The target was a ribbon-helix-helix domain-containing protein from Pseudomonadota: MDNLYFDNPTSHYLPIQKSIRIQGHVTSISLEKLFWDLLDQIAESQGVKRNQFIASLYIEALNHHGDVKNFTSLLRSACVQHILSKENG

The starting binder was a nanobody: QLQLVESGGGLVQPGGSLRLSCEASGFTSEFSLTYWYRQAPGKQRELVAFIWSTGYIRYADSVKGRFTISRDNAKNTVYLQMNSLRPEDTAIYYCAKLQFSEDDVDLYWGKGTPVTVSS

The site comprised a largely helical surface, from target Ser45 to His64, and a strand and loop, from target Arg21 to Gly24. Residues are numbered sequentially along each chain and belong to the binder unless assigned to the target. Every structure and binding outcome here was computed, not measured.

## Round 1

The mutations p.Phe31Glu and p.Thr54Gly replaced a ring lying against target Val48 and Gln52 and a threonine hydrogen-bonded to the target Gln46 backbone. The variant was expected to bind more weakly than the parent sequence, the best design so far. It could not be placed reliably, and neither mutation could be singled out.

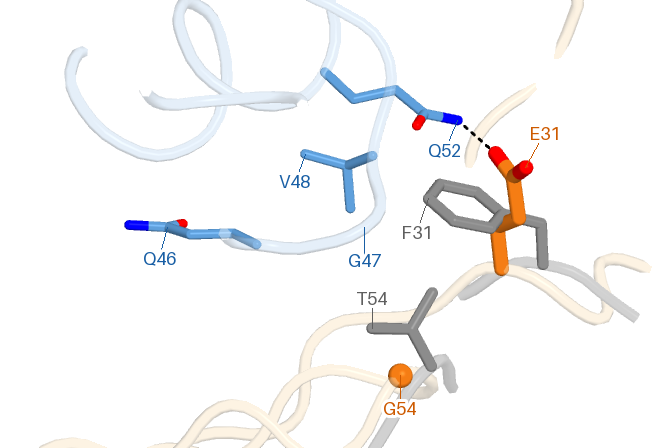
Mutations p.Phe31Glu and p.Thr54Gly (old side chains gray, new orange) near target Gln46, Val48 and Gln52 (blue). Dashes in these pictures mark polar contacts in a single prediction; some don't hold up in repeat predictions, and the text doesn't count them.

## Round 2

Before p.Val105Ser and p.Asp106Asn, Val105 touched target Ala55 and paired backbones with target Arg21 and Gln23, while Asp106 grazed the target loop. This variant was predicted to bind more tightly and became the parent sequence. Ser105 kept only the bond to target Gln23, and Asn106 stayed peripheral, so the contacts did not explain the gain.

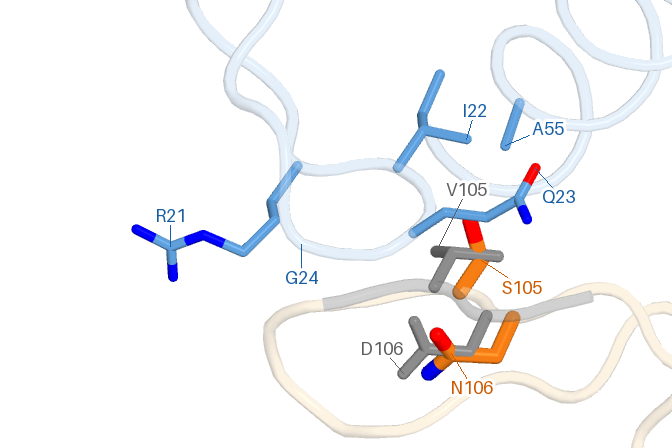
Mutations p.Val105Ser and p.Asp106Asn near target Arg21, Gln23 and Ala55.

## Round 3

In CDR1, p.Tyr35Phe removed the hydroxyl from a ring resting on target Ile59. Calculations indicated that it strongly disfavored complex formation. No dependable binding geometry emerged. The hydroxyl apparently mattered, although the parent's packing did not show why.

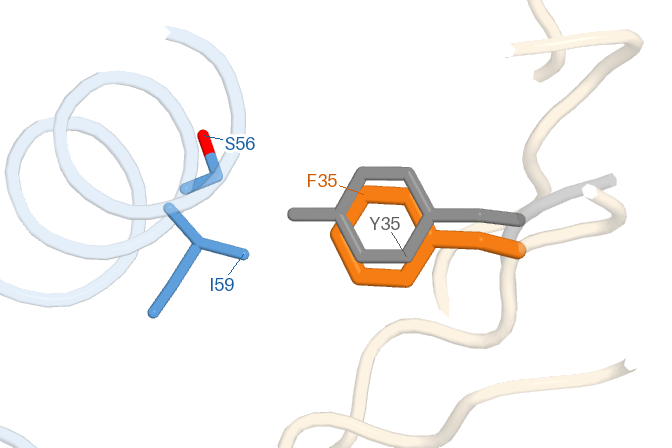
Mutation p.Tyr35Phe near target Ser56 and Ile59.

## Round 4

Here p.Tyr56Asp and p.Phe100Ser were examined, replacing rings that met target Gln46 and Gln52, respectively. Predicted binding was greatly diminished. The complex could not be modelled with confidence, perhaps because short polar groups could not supply the packing of one or both rings.

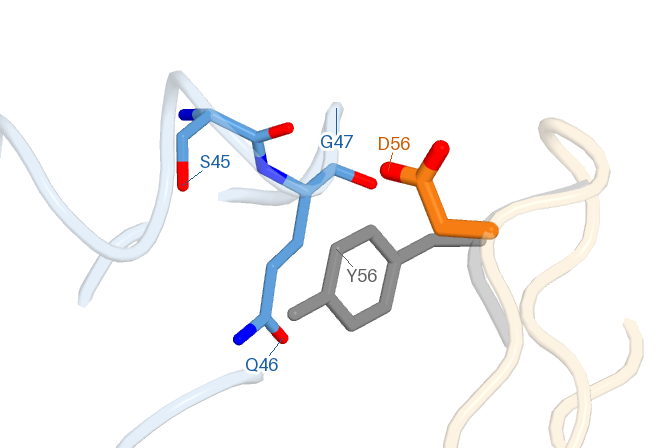
Mutation p.Tyr56Asp, overlaid on the parent's pose, near target Ser45, Gln46 and Gly47.

## Round 5

The pair p.Phe100Gln and p.Ser105Tyr altered the ring on target Gln52 and the serine backbone-paired with target Gln23. The variant was expected to bind about as tightly as the parent sequence, which was retained. Gln100 made little contact, but Tyr105 lay against target Ile20, Asn51, Gln52 and Ala55. Its added packing may have offset the loss of Phe100.

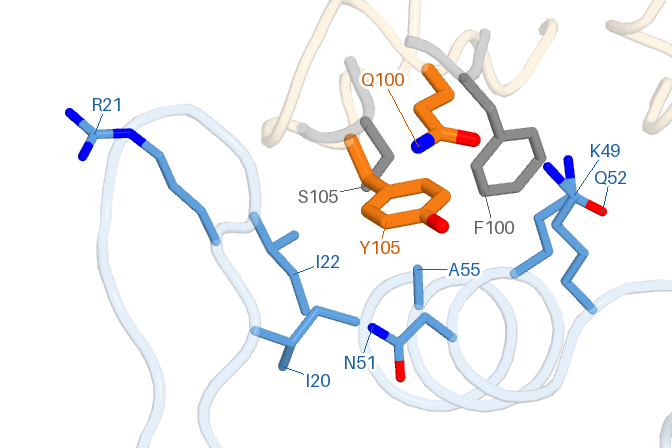
Mutations p.Phe100Gln and p.Ser105Tyr near target Ile20, Asn51, Gln52 and Ala55.

## Round 6

With p.Phe100His and p.Asp104Leu, the same ring changed alongside an aspartate that touched target Arg21 and hydrogen-bonded to the backbone of target Gln23 and Gly24. Predicted binding was far weaker than the parent's. No reliable placement was found. Leucine cannot form side-chain hydrogen bonds, but His100 may also have contributed.

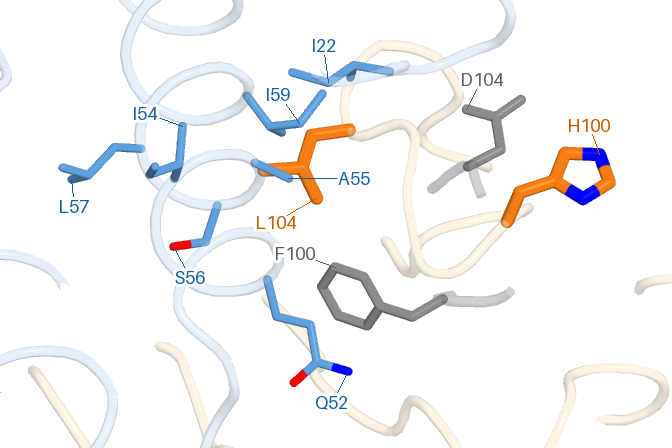
Mutations p.Phe100His and p.Asp104Leu, overlaid on the parent's pose, near target Ile22, Gln52 and Ala55.

## Round 7

In CDR2, p.Trp52His replaced an indole that hydrogen-bonded to target Gln46 and covered target Val48, Gln52, Phe53 and Ser56. Calculations indicated that it disfavored complex formation. His52 reached only target Val48, and Thr54 lost its hydrogen bond. The smaller ring probably could not span the patch.

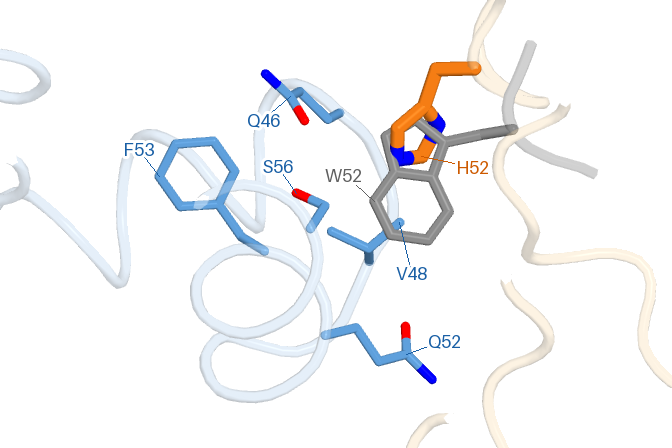
Mutation p.Trp52His near target Gln46, Val48 and Phe53.

## Round 8

Next, p.Trp52Phe put a purely hydrocarbon ring on that same patch. Modelled binding was sharply diminished. The variant had no trustworthy pose, plausibly because phenylalanine lacks both the indole's reach and its hydrogen-bond donor.

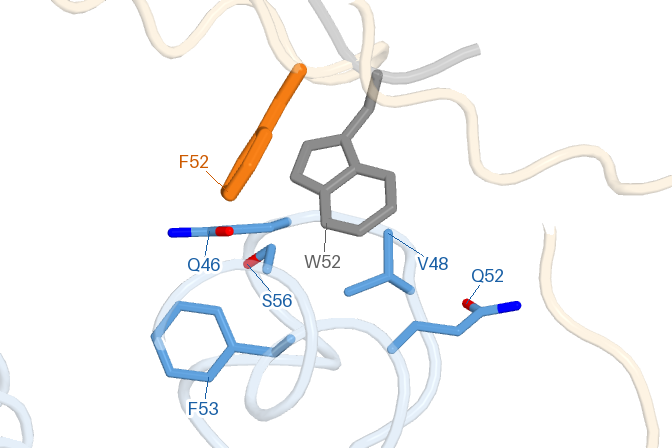
Mutation p.Trp52Phe near target Gln46, Val48 and Phe53.

## Round 9

In CDR3, p.Leu107Phe enlarged a side chain touching target Ile59. The variant was expected to bind more tightly than the parent sequence and replaced it. Phe107 reached both target Ile59 and Asn63, while Tyr35 exchanged its contact with target Ile59 for a hydrogen bond to target Glu60. Both effects may have helped.

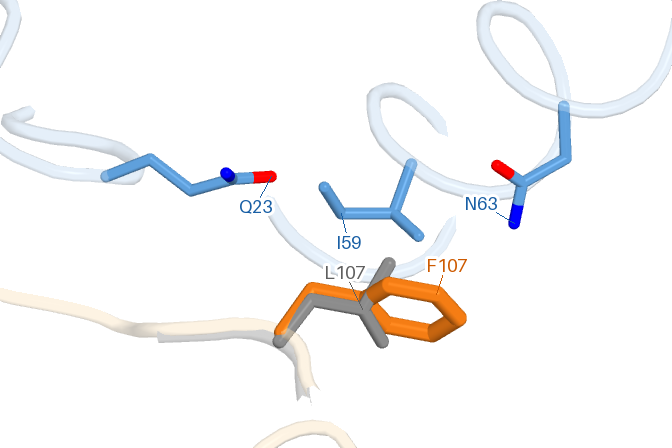
Mutation p.Leu107Phe near target Gln23, Ile59 and Asn63.

## Round 10

On its own, p.Phe100Gln removed the ring resting on target Gln52. This variant was predicted to bind far less tightly than the parent sequence. Gln100 only brushed that residue, and Leu98 lost contact with target Ile59. The result supported the inference that Tyr105 had compensated in round 5.

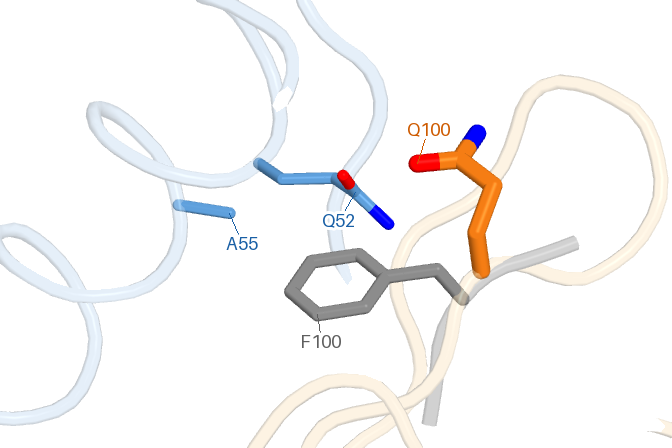
Mutation p.Phe100Gln near target Gln52 and Ala55.

## Round 11

The mutations p.Thr54Ser and p.Ser105Ala trimmed residues bonded to the target backbone at Gln46 and Gln23, respectively. Calculations indicated that the pair favored complex formation, and both were carried forward. Both bonds persisted, and Phe100 gained contact with target Ala55. The surfaces may have settled closer, though neither mutation could be credited separately.

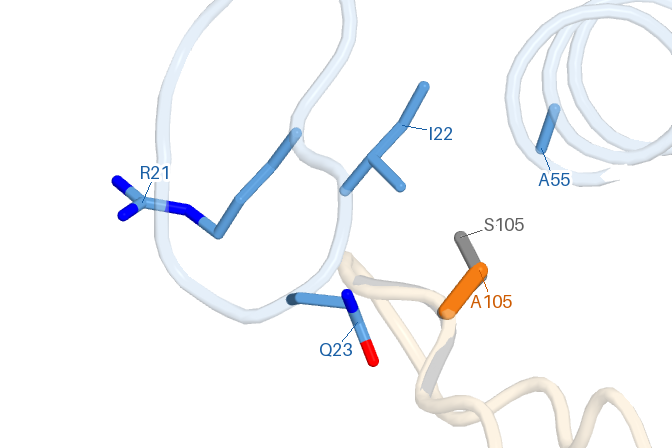
Mutation p.Ser105Ala near target Arg21, Gln23 and Ala55.

## Round 12

Here p.Tyr35Phe and p.Asp103Arg were examined. Tyr35 hydrogen-bonded to target Glu60, whereas Asp103 scarcely met target Arg21. Predicted binding was greatly diminished. Phe35 made little contact, and Arg103 remained marginal. Given round 3, the missing hydroxyl was the likelier cause, although repulsion between the arginines was possible.

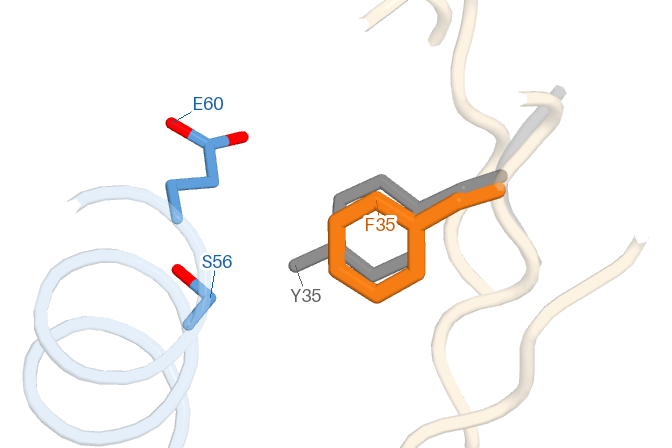
Mutation p.Tyr35Phe near target Ser56 and Glu60.

## Round 13

The mutation p.Ala105Asn added an amide where alanine paired backbones with target Gln23. The variant was expected to bind more weakly than the parent sequence. Asn105 gained bonds to target Arg21 and touched target Ala55, but Phe100 lost that alanine and Phe31 lost target Val48. The lost packing may have outweighed the new bonds.

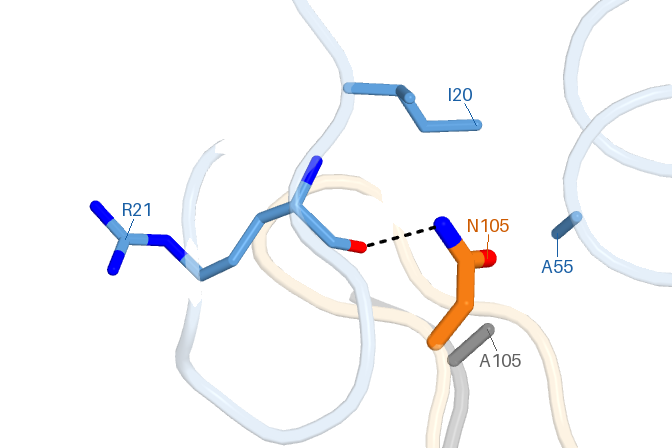
Mutation p.Ala105Asn near target Ile20, Arg21 and Ala55.

## Round 14

Together, p.Trp52Ser and p.Phe100Gln removed two rings that contacted target Gln52 and its neighbors. Predicted binding was far weaker than the parent's. The nanobody shifted, Ser52 hardly reached the target, and Tyr35 left target Glu60. New hydrogen bonds, including one from Gln100 to the target Gln52 backbone, apparently could not replace the aromatic packing.

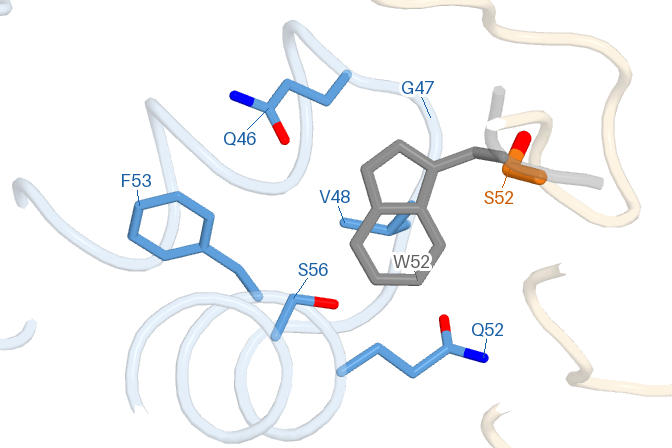
Mutation p.Trp52Ser near target Gln46, Val48 and Gln52.

## Round 15

The mutations p.Ser54Ile and p.Tyr56Ser changed two partners of target Gln46, one bonded to its backbone and one lying against it. Calculations indicated that they strongly disfavored complex formation. No pose was convincing. Added bulk or the lost hydroxyl at position 54, or the missing ring at 56, could have been responsible.

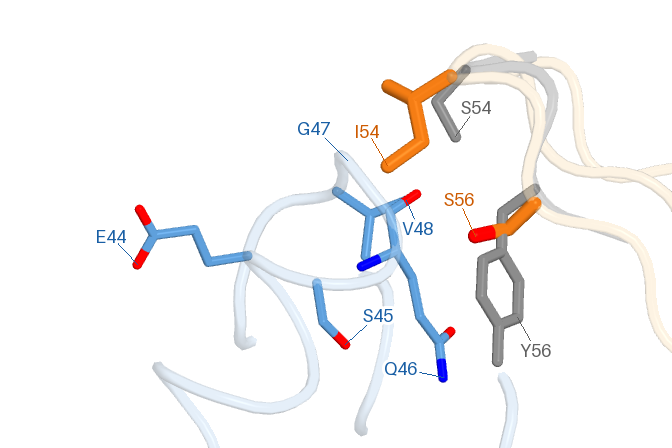
Mutations p.Ser54Ile and p.Tyr56Ser, overlaid on the parent's pose, near target Ser45, Gln46 and Gly47.

## Round 16

Here p.Phe107Leu reverted a residue that covered target Ile59 and Asn63 and bonded through its backbone to target Gln23. Computed binding was diminished. Leu107 touched only target Ile59, and the bonds from Tyr35 to target Glu60 and from Gln44 to target His64 disappeared. As in round 9, the ring seemed to support contacts beyond its own.

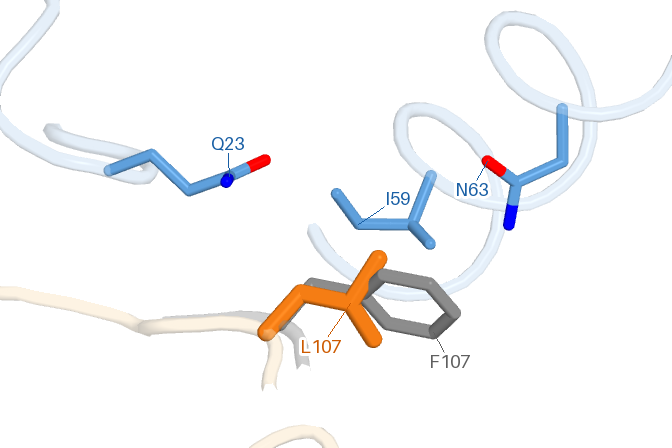
Mutation p.Phe107Leu near target Gln23, Ile59 and Asn63.

## Round 17

The pair p.Trp52Tyr and p.Tyr56Phe exchanged two rings contacting target Gln46 for other aromatics. The variant was expected to bind much more weakly than the parent sequence. Both still met that glutamine, Tyr52 by a hydrogen bond, but Tyr52 missed target Gln52, Phe53 and Ser56. Reduced coverage was a likely cause, although Phe56 was not tested alone.

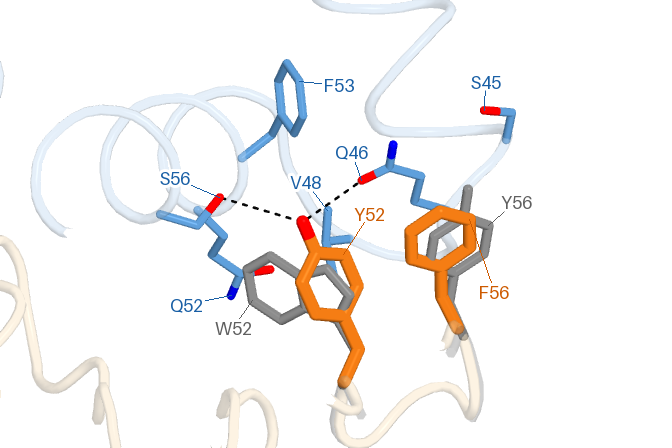
Mutations p.Trp52Tyr and p.Tyr56Phe near target Gln46, Val48 and Phe53.

## What the predictions favored

The round 11 design ranked highest, with predicted binding far better than the start. It carried p.Thr54Ser, p.Val105Ala, p.Asp106Asn and p.Leu107Phe: QLQLVESGGGLVQPGGSLRLSCEASGFTSEFSLTYWYRQAPGKQRELVAFIWSSGYIRYADSVKGRFTISRDNAKNTVYLQMNSLRPEDTAIYYCAKLQFSEDDANFYWGKGTPVTVSS

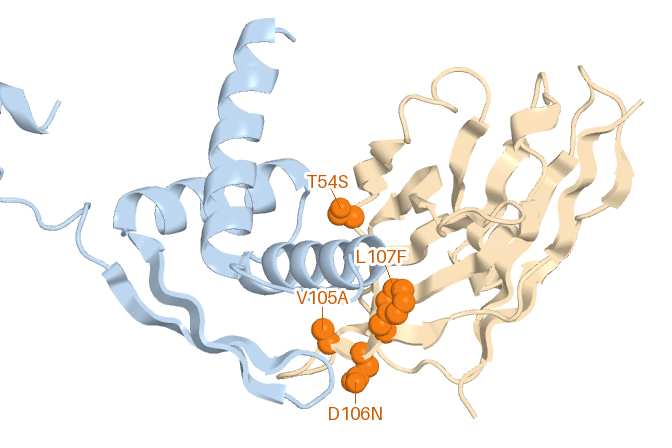
The final complex, with the target pale blue, the binder pale orange and the altered side chains as orange spheres.

Against the target's helical surface, the predictions favored specific aromatics: Trp52 for its breadth and its bond to target Gln46, Phe100 on target Gln52 and Ala55, Phe107 across target Ile59 and Asn63, and Tyr35 with its hydroxyl available to target Glu60. They also favored keeping Phe31, Tyr56, Asp104 and a small hydroxyl-bearing residue at 54, although these were changed only in pairs.

Position 105 held the target's strand and loop through its backbone. Alanine was preferred to asparagine there, but small size did not appear essential, since tyrosine seemed to offer useful packing. The changes to avoid were smaller rings at 52, loss of the hydroxyl at 35, and polar replacements for the interface aromatics, even where these created new hydrogen bonds.